# Designing an antibody Fv against a gammaproteobacterial substrate-binding domain-containing protein

Target sequence: GHQRIALLGENNNQAFILQRRNGFLDALREAGLSDAWLRSVPATRRGGYQATLELLRLPEPPTAIITDCNTHGDGAAMALAHLGRLT

Starting heavy (HC) and light (LC) variable domains, each numbered sequentially: VH: QVQLVQSGAEVRKPGASTKVSCKASGYTFTSYYMHWVRQAPGQGLEWMGIILPANGKTTYAQKLQGRVTMTRDTSTSTVYMELSSLRSEDTAVYYCARENYDEATGEIFLDYWGQGTLVTVSS VL: QSVLTQPSSVSGTPGQRVTISCSGSSSDIIDDGVNWYQQLPGTAPKLLIYGNNLRPSGVPDRFSGSKSGTSASLAISGLQSEDEADYYCAAWDFDGFRWVFGGGTKLTVL

Structure prediction before any mutation:
């Protein structure tokens, strides 16, 4: 059901990270969905937090967020908890 | 008006447990992290842990791991901090504090604090 | 293992400007955004400054914050007798997932 899907991906050049990102991009293309909400950020809690705050302040924010590591997930959860009182 | 109202002062013997409550009002309880911070007499502030009331997820200070438990009751908008195996060094004022953030910058801070609960551990 | 270090005490006379320093173990903890809390005797801490230099509504503009490198500072201009209190710097350490507090500074108004 979600049409605006974000991915918080690690910002390194290891092959499996690039393959995962490309697989996500292929899935979006197959579904006819935009890649406008893909972000490559450091694998840190701060990185996940800041990227999620940025995404949710866009004029057209994502309706779903996928994280590729636990630290991104922890950071995103903190941002979502903060922003939940605004929606 | 945001308020955090804590339970009253307690006196405990070494080896016992204490459970301090913090009742929140004036805001959406489940949307804000709650922290516990303690202050031994004449000493500074020491962070104890964090709980997200929406799902009860916690993280505790390493020093207190295994002795501290934080819980919440969303029906009463109350968080609890329980500290077991009490020692004289646990004598302190215990505070709950609400975490907030600046929408424009993402900066994080503790904007409202409970009045504090003195827990005295004496033999 | 982030640490914030403060002087144990500072003093001033009414009308003066005083500063309280907060030295971080690295620039990362300072860049996470330093808070300053005022604790009047017998009361809970009160937020004065967050994000190194941002002032919440209701806090007088004679309280200001700044940072440089591995240090943050709280400045109090127009010192008043009611400013006599303990002052703590603090930051949320994202990597350690914990609040770090400085040891506190006792401000005496002479």

All structures and binding effects here come from computer modelling, and none has been measured.

## LC D31→T/L54→K/W92→F/F94→L

What happens when these four light-chain positions change together? The design is predicted to bind better, and it becomes the parent sequence. LC F92 keeps the contact with target M78 using a smaller ring. LC L94 still rests against target R46 and Y49 but gives up R45, while neighboring LC D95 gains a hydrogen bond to the R46 backbone. LC positions 31 and 54 make no stable contact before or after. Smaller side chains may let the CDR-L3 loop settle more comfortably, though no single mutation can be credited.

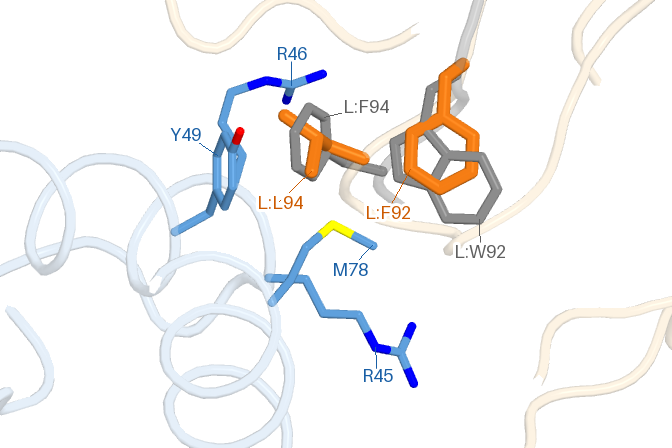
LC F94→L and W92→F near target R45, R46, Y49 and M78, with old side chains in gray, new ones in orange and target residues in blue. Here and below, any dashes link polar atoms that lie close in one sampled model; the text goes by what most predictions agree on, which may be fewer bonds.

## HC S31→L/Y33→W/E103→K and LC F97→L

How does the interface take these changes across both chains? They are predicted to be severely damaging, and the complex cannot be modelled reliably. In the parent sequence, HC Y33 and LC F97 both lie against target M78, with LC F97 also reaching R45. HC S31 grazes target A81, and the backbone of HC E103 hydrogen-bonds to target R57. Reshaped packing around M78 or a positive charge near R57 could be responsible.

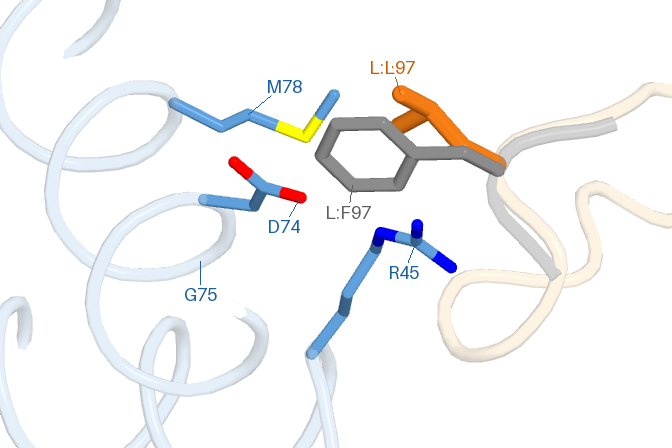
LC F97→L beside target R45, D74, G75 and M78.

## HC Y32→F/E99→W

Can HC position 99 take a bulky ring while position 32 loses its hydroxyl? The pair is computed to be unfavorable, with an uncertain binding geometry. HC Y32 has no lasting target contact in the parent sequence, whereas HC E99 hydrogen-bonds to target H82. Tryptophan probably cannot reproduce that bond in the same space, making it the likelier cause.

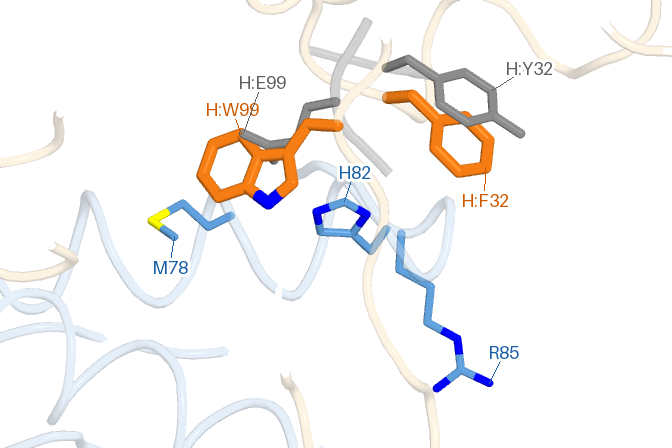
HC E99→W and Y32→F with target M78, H82 and R85.

## HC Y101→F and LC F92→Y/L94→G/F97→L

What follows from altering these four contact residues at once? The modelled interaction gets much weaker, and no dependable pose emerges. HC Y101→F removes the hydroxyl from a residue that hydrogen-bonds to the backbone of target H82. LC G94 has no side chain to offer target R46 and Y49, and LC positions 92 and 97 both change shape beside target M78. Lost packing is a plausible but unconfirmed explanation.

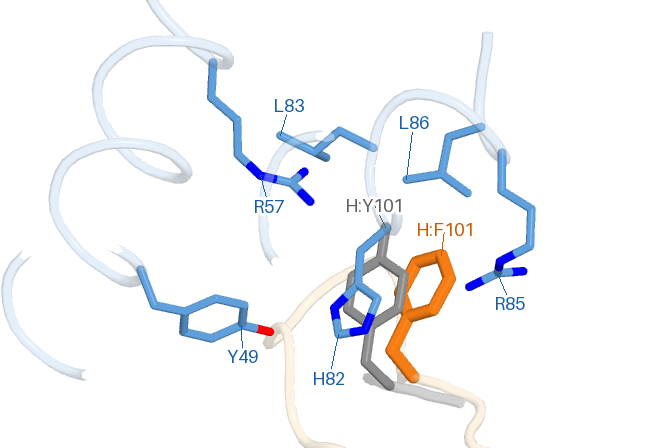
HC Y101→F, overlaid on the parent's pose, with target Y49, R57, H82, L83, R85 and L86.

## LC D95→L/F97→W

Does a more hydrophobic CDR-L3 suit this surface? It is predicted to bind far worse, and its placement is unresolved. In the parent sequence, LC D95 touches target T44 and hydrogen-bonds with R45 and the R46 backbone. Leucine removes a negative charge beside these arginines, while tryptophan may crowd the space LC F97 fills between target R45 and M78.

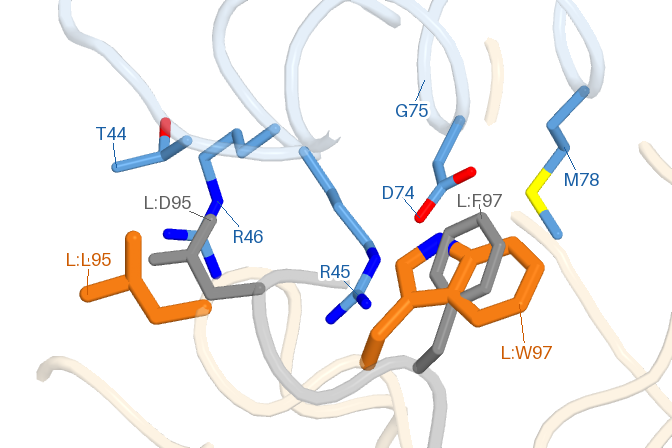
LC F97→W and D95→L, superimposed on the parent's pose, near target T44, R45, R46 and M78.

## HC Y33→V/E99→Q/T105→L and LC L94→K

Where does this mix of polar and nonpolar substitutions lead? It is computed to be unfavorable, without a trustworthy structure. Valine removes the HC Y33 ring from target M78, and LC K94 brings positive charge to a position that lies against target R46. HC E99→Q alters the partner of target H82, while HC T105 only brushes target Q50 in the parent sequence. Their separate effects cannot be untangled here.

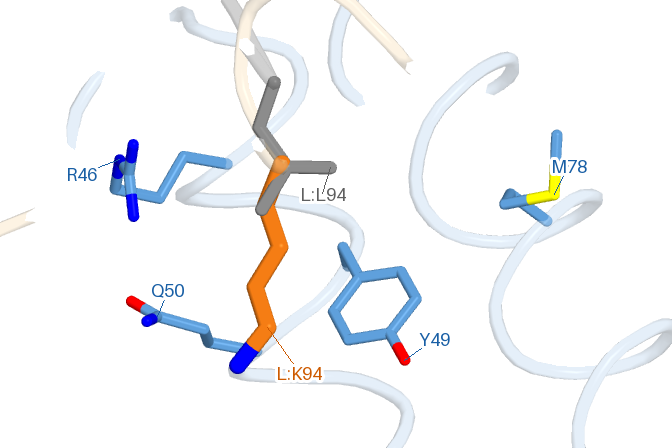
LC L94→K among target R46, Y49, Q50 and M78.

## HC Y33→K/K57→Y/N100→Q and LC F97→W

What if a lysine and a tyrosine trade places, alongside two milder changes? The result is predicted to be strongly damaging, and the model cannot place the antibody with confidence. HC K57→Y removes the charge needed for a salt bridge to target D74. HC Y33 and LC F97, both contacts of target M78, are also replaced, while HC N100 has no steady contact to lose. Disturbing both charge pairing and packing may explain the drop.

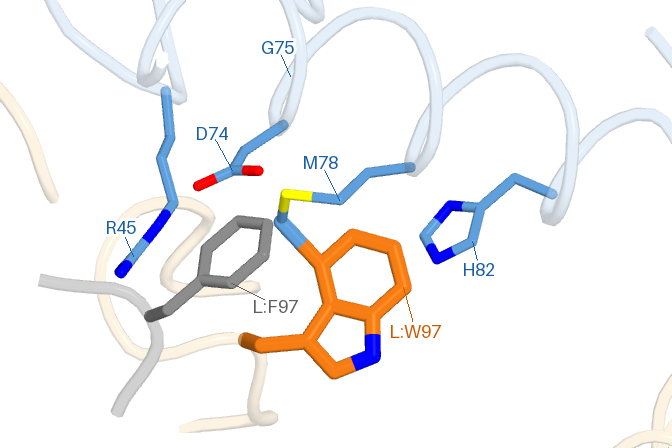
LC F97→W with target R45, D74, G75, M78 and H82.

## HC Y33→F and LC D93→E

How much difference do two conservative mutations make? The design is predicted to bind much worse, with no reliable pose. Phenylalanine retains the ring that HC Y33 sets against target M78, and LC D93 has no stable target contact, so the parent's contacts do not explain the loss. The hydroxyl, or an effect of LC D93 on loop shape, may matter.

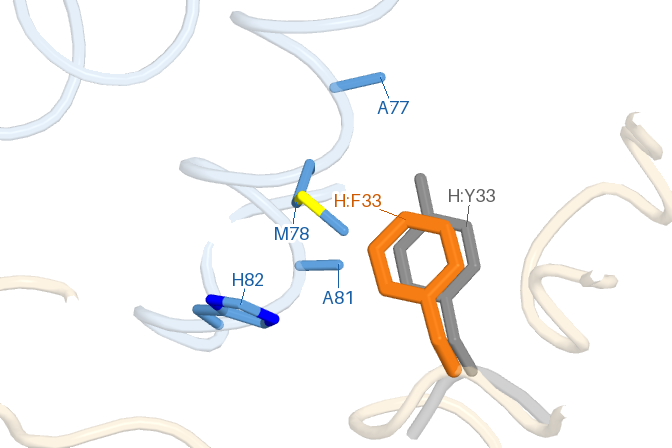
HC Y33→F beside target A77, M78, A81 and H82.

## HC S31→D/Y101→L

Can leucine stand in at HC position 101 while position 31 turns acidic? The modelled interaction gets weaker, and the pose is doubtful. HC Y101 both lies against target H82 and hydrogen-bonds to its backbone, but leucine offers neither a flat ring nor a hydroxyl. HC S31 is only at the fringe of target A81, although its new charge could contribute.

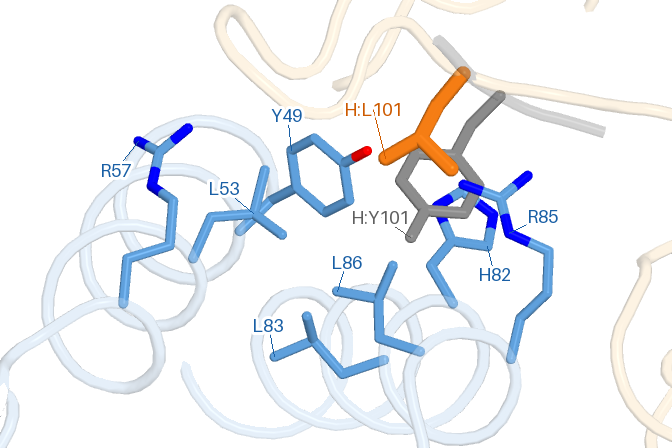
HC S31→D/Y101→L, showing position 101 near target R57, H82, L83 and R85.

## HC E99→Q

What does an amide do in place of this acid, with nothing else changed? It is predicted to be advantageous, and HC Q99 joins the parent sequence. The hydrogen bond to target H82 persists. Glutamine has the reach of glutamate without its charge, which may make it less costly to shield from water. The earlier unfavorable design containing HC Q99 therefore probably suffered from its other mutations.

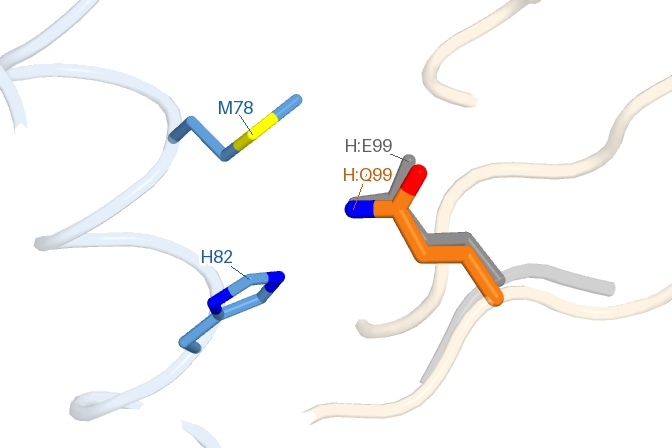
HC E99→Q next to target M78 and H82.

## HC Y101→F

Does this tyrosine need its hydroxyl? Removal is predicted to be tolerated, with essentially no change, and the parent sequence keeps tyrosine. The hydrogen bond to the target H82 backbone disappears, but HC F101 lies against target H82, L83 and R85. HC S31 and Y32 also gain hydrogen bonds to target R85, which may compensate.

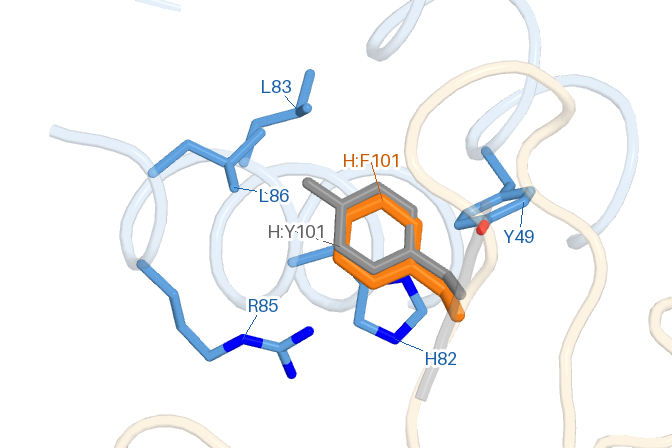
HC Y101→F with target Y49, H82, L83, R85 and L86.

## LC D32→K

What happens when this CDR-L1 charge is reversed? The mutation is computed to be unfavorable. LC D32 forms a salt bridge with target R46. Lysine still touches that arginine but puts two positive charges close together. Replacing attraction with repulsion likely outweighs a new contact between LC L94 and target M78.

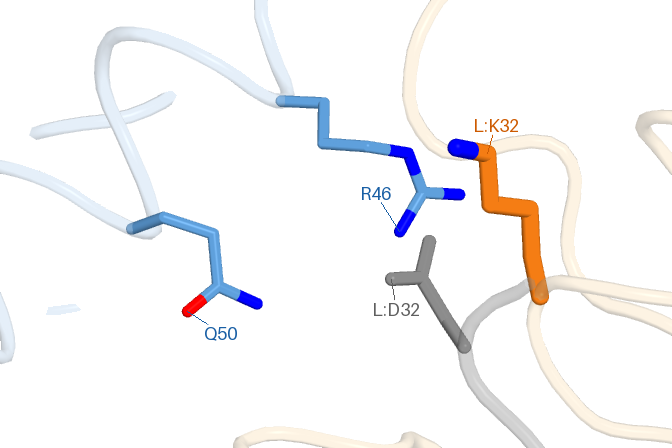
LC D32→K beside target R46 and Q50.

## HC Y32→Q and LC L94→Y

How does the design fare with a ring removed from one chain and added to the other? It is predicted to bind worse. HC position 32 has no steady contact either way. LC Y94 reaches target R45 as well as R46 and Y49, but HC I108 loses target Y49 and H82, and LC D95 loses target T44. The larger side chain may gain local contact by displacing other parts of the interface.

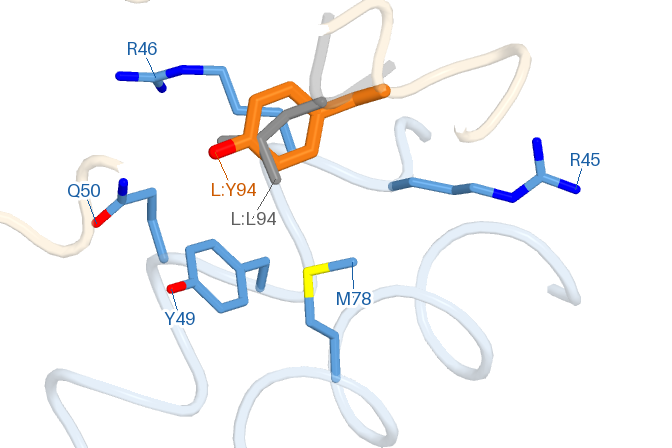
HC Y32→Q and LC L94→Y, showing LC position 94 near target R45, R46, Y49 and M78.

## HC G106→D and LC G96→F

What comes of giving two loop glycines side chains? The modelled interaction gets much stronger, and both mutations enter the parent sequence. HC D106 forms a salt bridge with target R57, replacing the glycine's backbone hydrogen bond to target Y49. LC position 96 only skims target R45, before and after.

The surroundings shift too. HC Y33 gains a hydrogen bond to the target M78 backbone, HC Y101 gains one to target R57, and HC E103 trades its R57 bond for contact with target L83. HC I108 leaves target Y49, and LC D95 leaves target T44. The salt bridge is the most apparent explanation, but neither mutation is tested alone, and stiffer loops might also help.

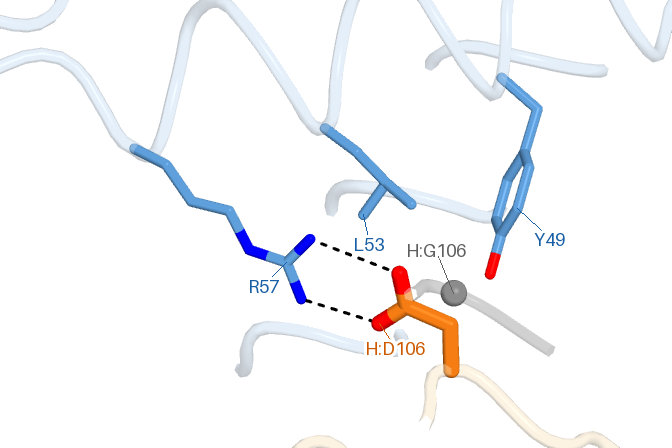
HC G106→D with target Y49, L53 and R57.

## LC F97→P

Can proline take over from this aromatic residue? The mutation is predicted to be highly damaging. LC F97 spans target R45, D74 and M78, whereas proline reaches only R45. The backbone hydrogen bond between LC L94 and target R46 also goes, despite some new contacts elsewhere. Proline probably both underfills the site and distorts the loop.

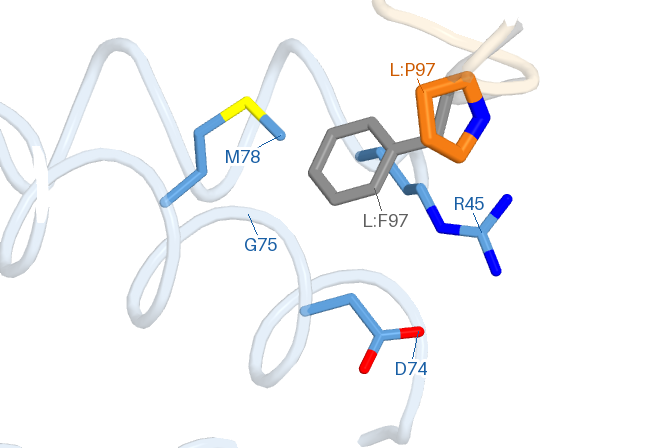
LC F97→P among target R45, D74, G75 and M78.

## HC Y33→F and LC F97→I

What about isoleucine at that position, paired with phenylalanine at HC position 33? The combination is computed to be very unfavorable. Like proline, LC I97 retains only target R45, and LC L94 again loses its backbone bond to target R46. HC F33 touches target M78 and A81 but cannot hydrogen-bond to the M78 backbone. Either mutation could contribute, although the resemblance to the proline design suggests that the missing LC ring matters.

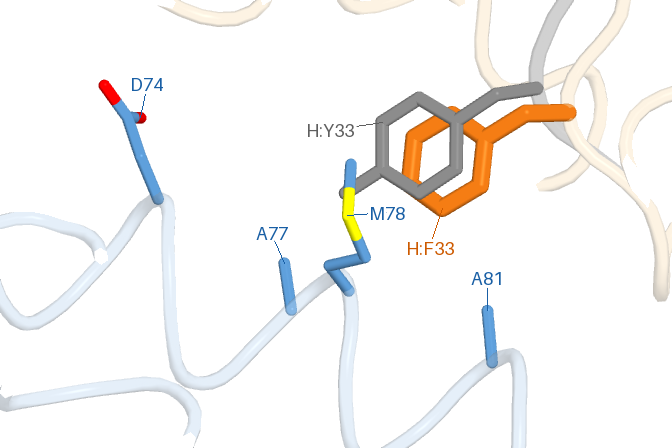
HC Y33→F beside target D74, A77, M78 and A81.

## HC Y101→F

Does the hydroxyl matter now that it bonds to target R57? Its loss is again predicted to be tolerated, leaving the outcome about level and the parent sequence unchanged. HC F101 gives up the hydrogen bond but stays against target H82. In both backgrounds, the ring appears to do the useful work.

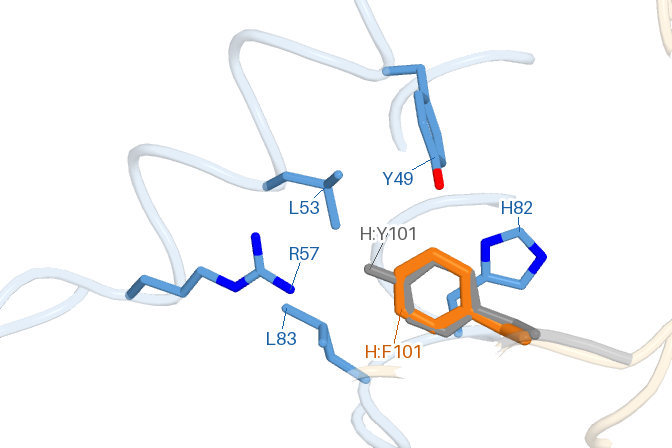
HC Y101→F near target Y49, L53, R57, H82 and L83.

## LC D95→W

Can a large aromatic surface substitute for this acid? The design is predicted to bind far worse. LC W95 keeps the backbone hydrogen bond to target R45 and touches T44 and R46, but the salt bridge to R46 is gone. Several heavy-chain contacts also rearrange. Together with the earlier design containing LC L95, this suggests that hydrophobic bulk is a poor replacement for negative charge here.

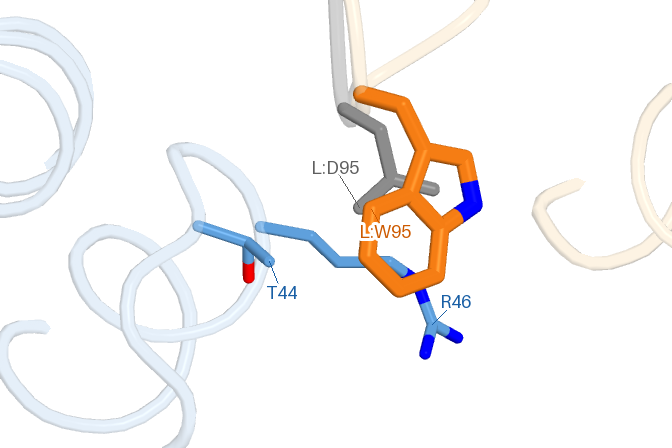
LC D95→W with target T44 and R46.

## What the predictions favor

The best design overall carries HC E99→Q/G106→D and LC D31→T/L54→K/W92→F/F94→L/G96→F. It is predicted to bind far better than the starting antibody, and its interface is modelled with confidence.

Its sequence is: VH: QVQLVQSGAEVRKPGASTKVSCKASGYTFTSYYMHWVRQAPGQGLEWMGIILPANGKTTYAQKLQGRVTMTRDTSTSTVYMELSSLRSEDTAVYYCARQNYDEATDEIFLDYWGQGTLVTVSS VL: QSVLTQPSSVSGTPGQRVTISCSGSSSDIITDGVNWYQQLPGTAPKLLIYGNNKRPSGVPDRFSGSKSGTSASLAISGLQSEDEADYYCAAFDLDFFRWVFGGGTKLTVL

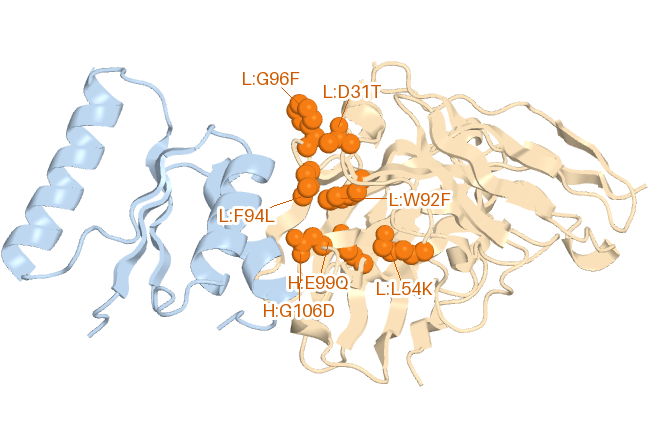
The whole final complex, with the target in pale blue, the antibody in pale orange and side chains that differ from the start as orange spheres.

The predictions favor acids facing the target's arginines: LC D32 and D95 at R46, and HC D106 at R57. HC K57 supplies the opposite charge for target D74.

Around target M78, they favor aromatic packing from HC Y33, LC F92 and LC F97. Every design replacing HC Y33 or LC F97 is computed to be worse, although only LC F97→P is tested alone. Target H82 is best served by neutral HC Q99 as a hydrogen-bond partner and by tyrosine or phenylalanine at HC position 101, with HC I108 alongside. Leucine at LC position 94 appears to suit target R46 and Y49.

The predictions argue against positive charge beside target R46, hydrophobic replacements for LC D95, and giving up the ring of LC F97. They also caution against adding bulk merely to touch more of the target, since contacts gained locally can come with losses elsewhere.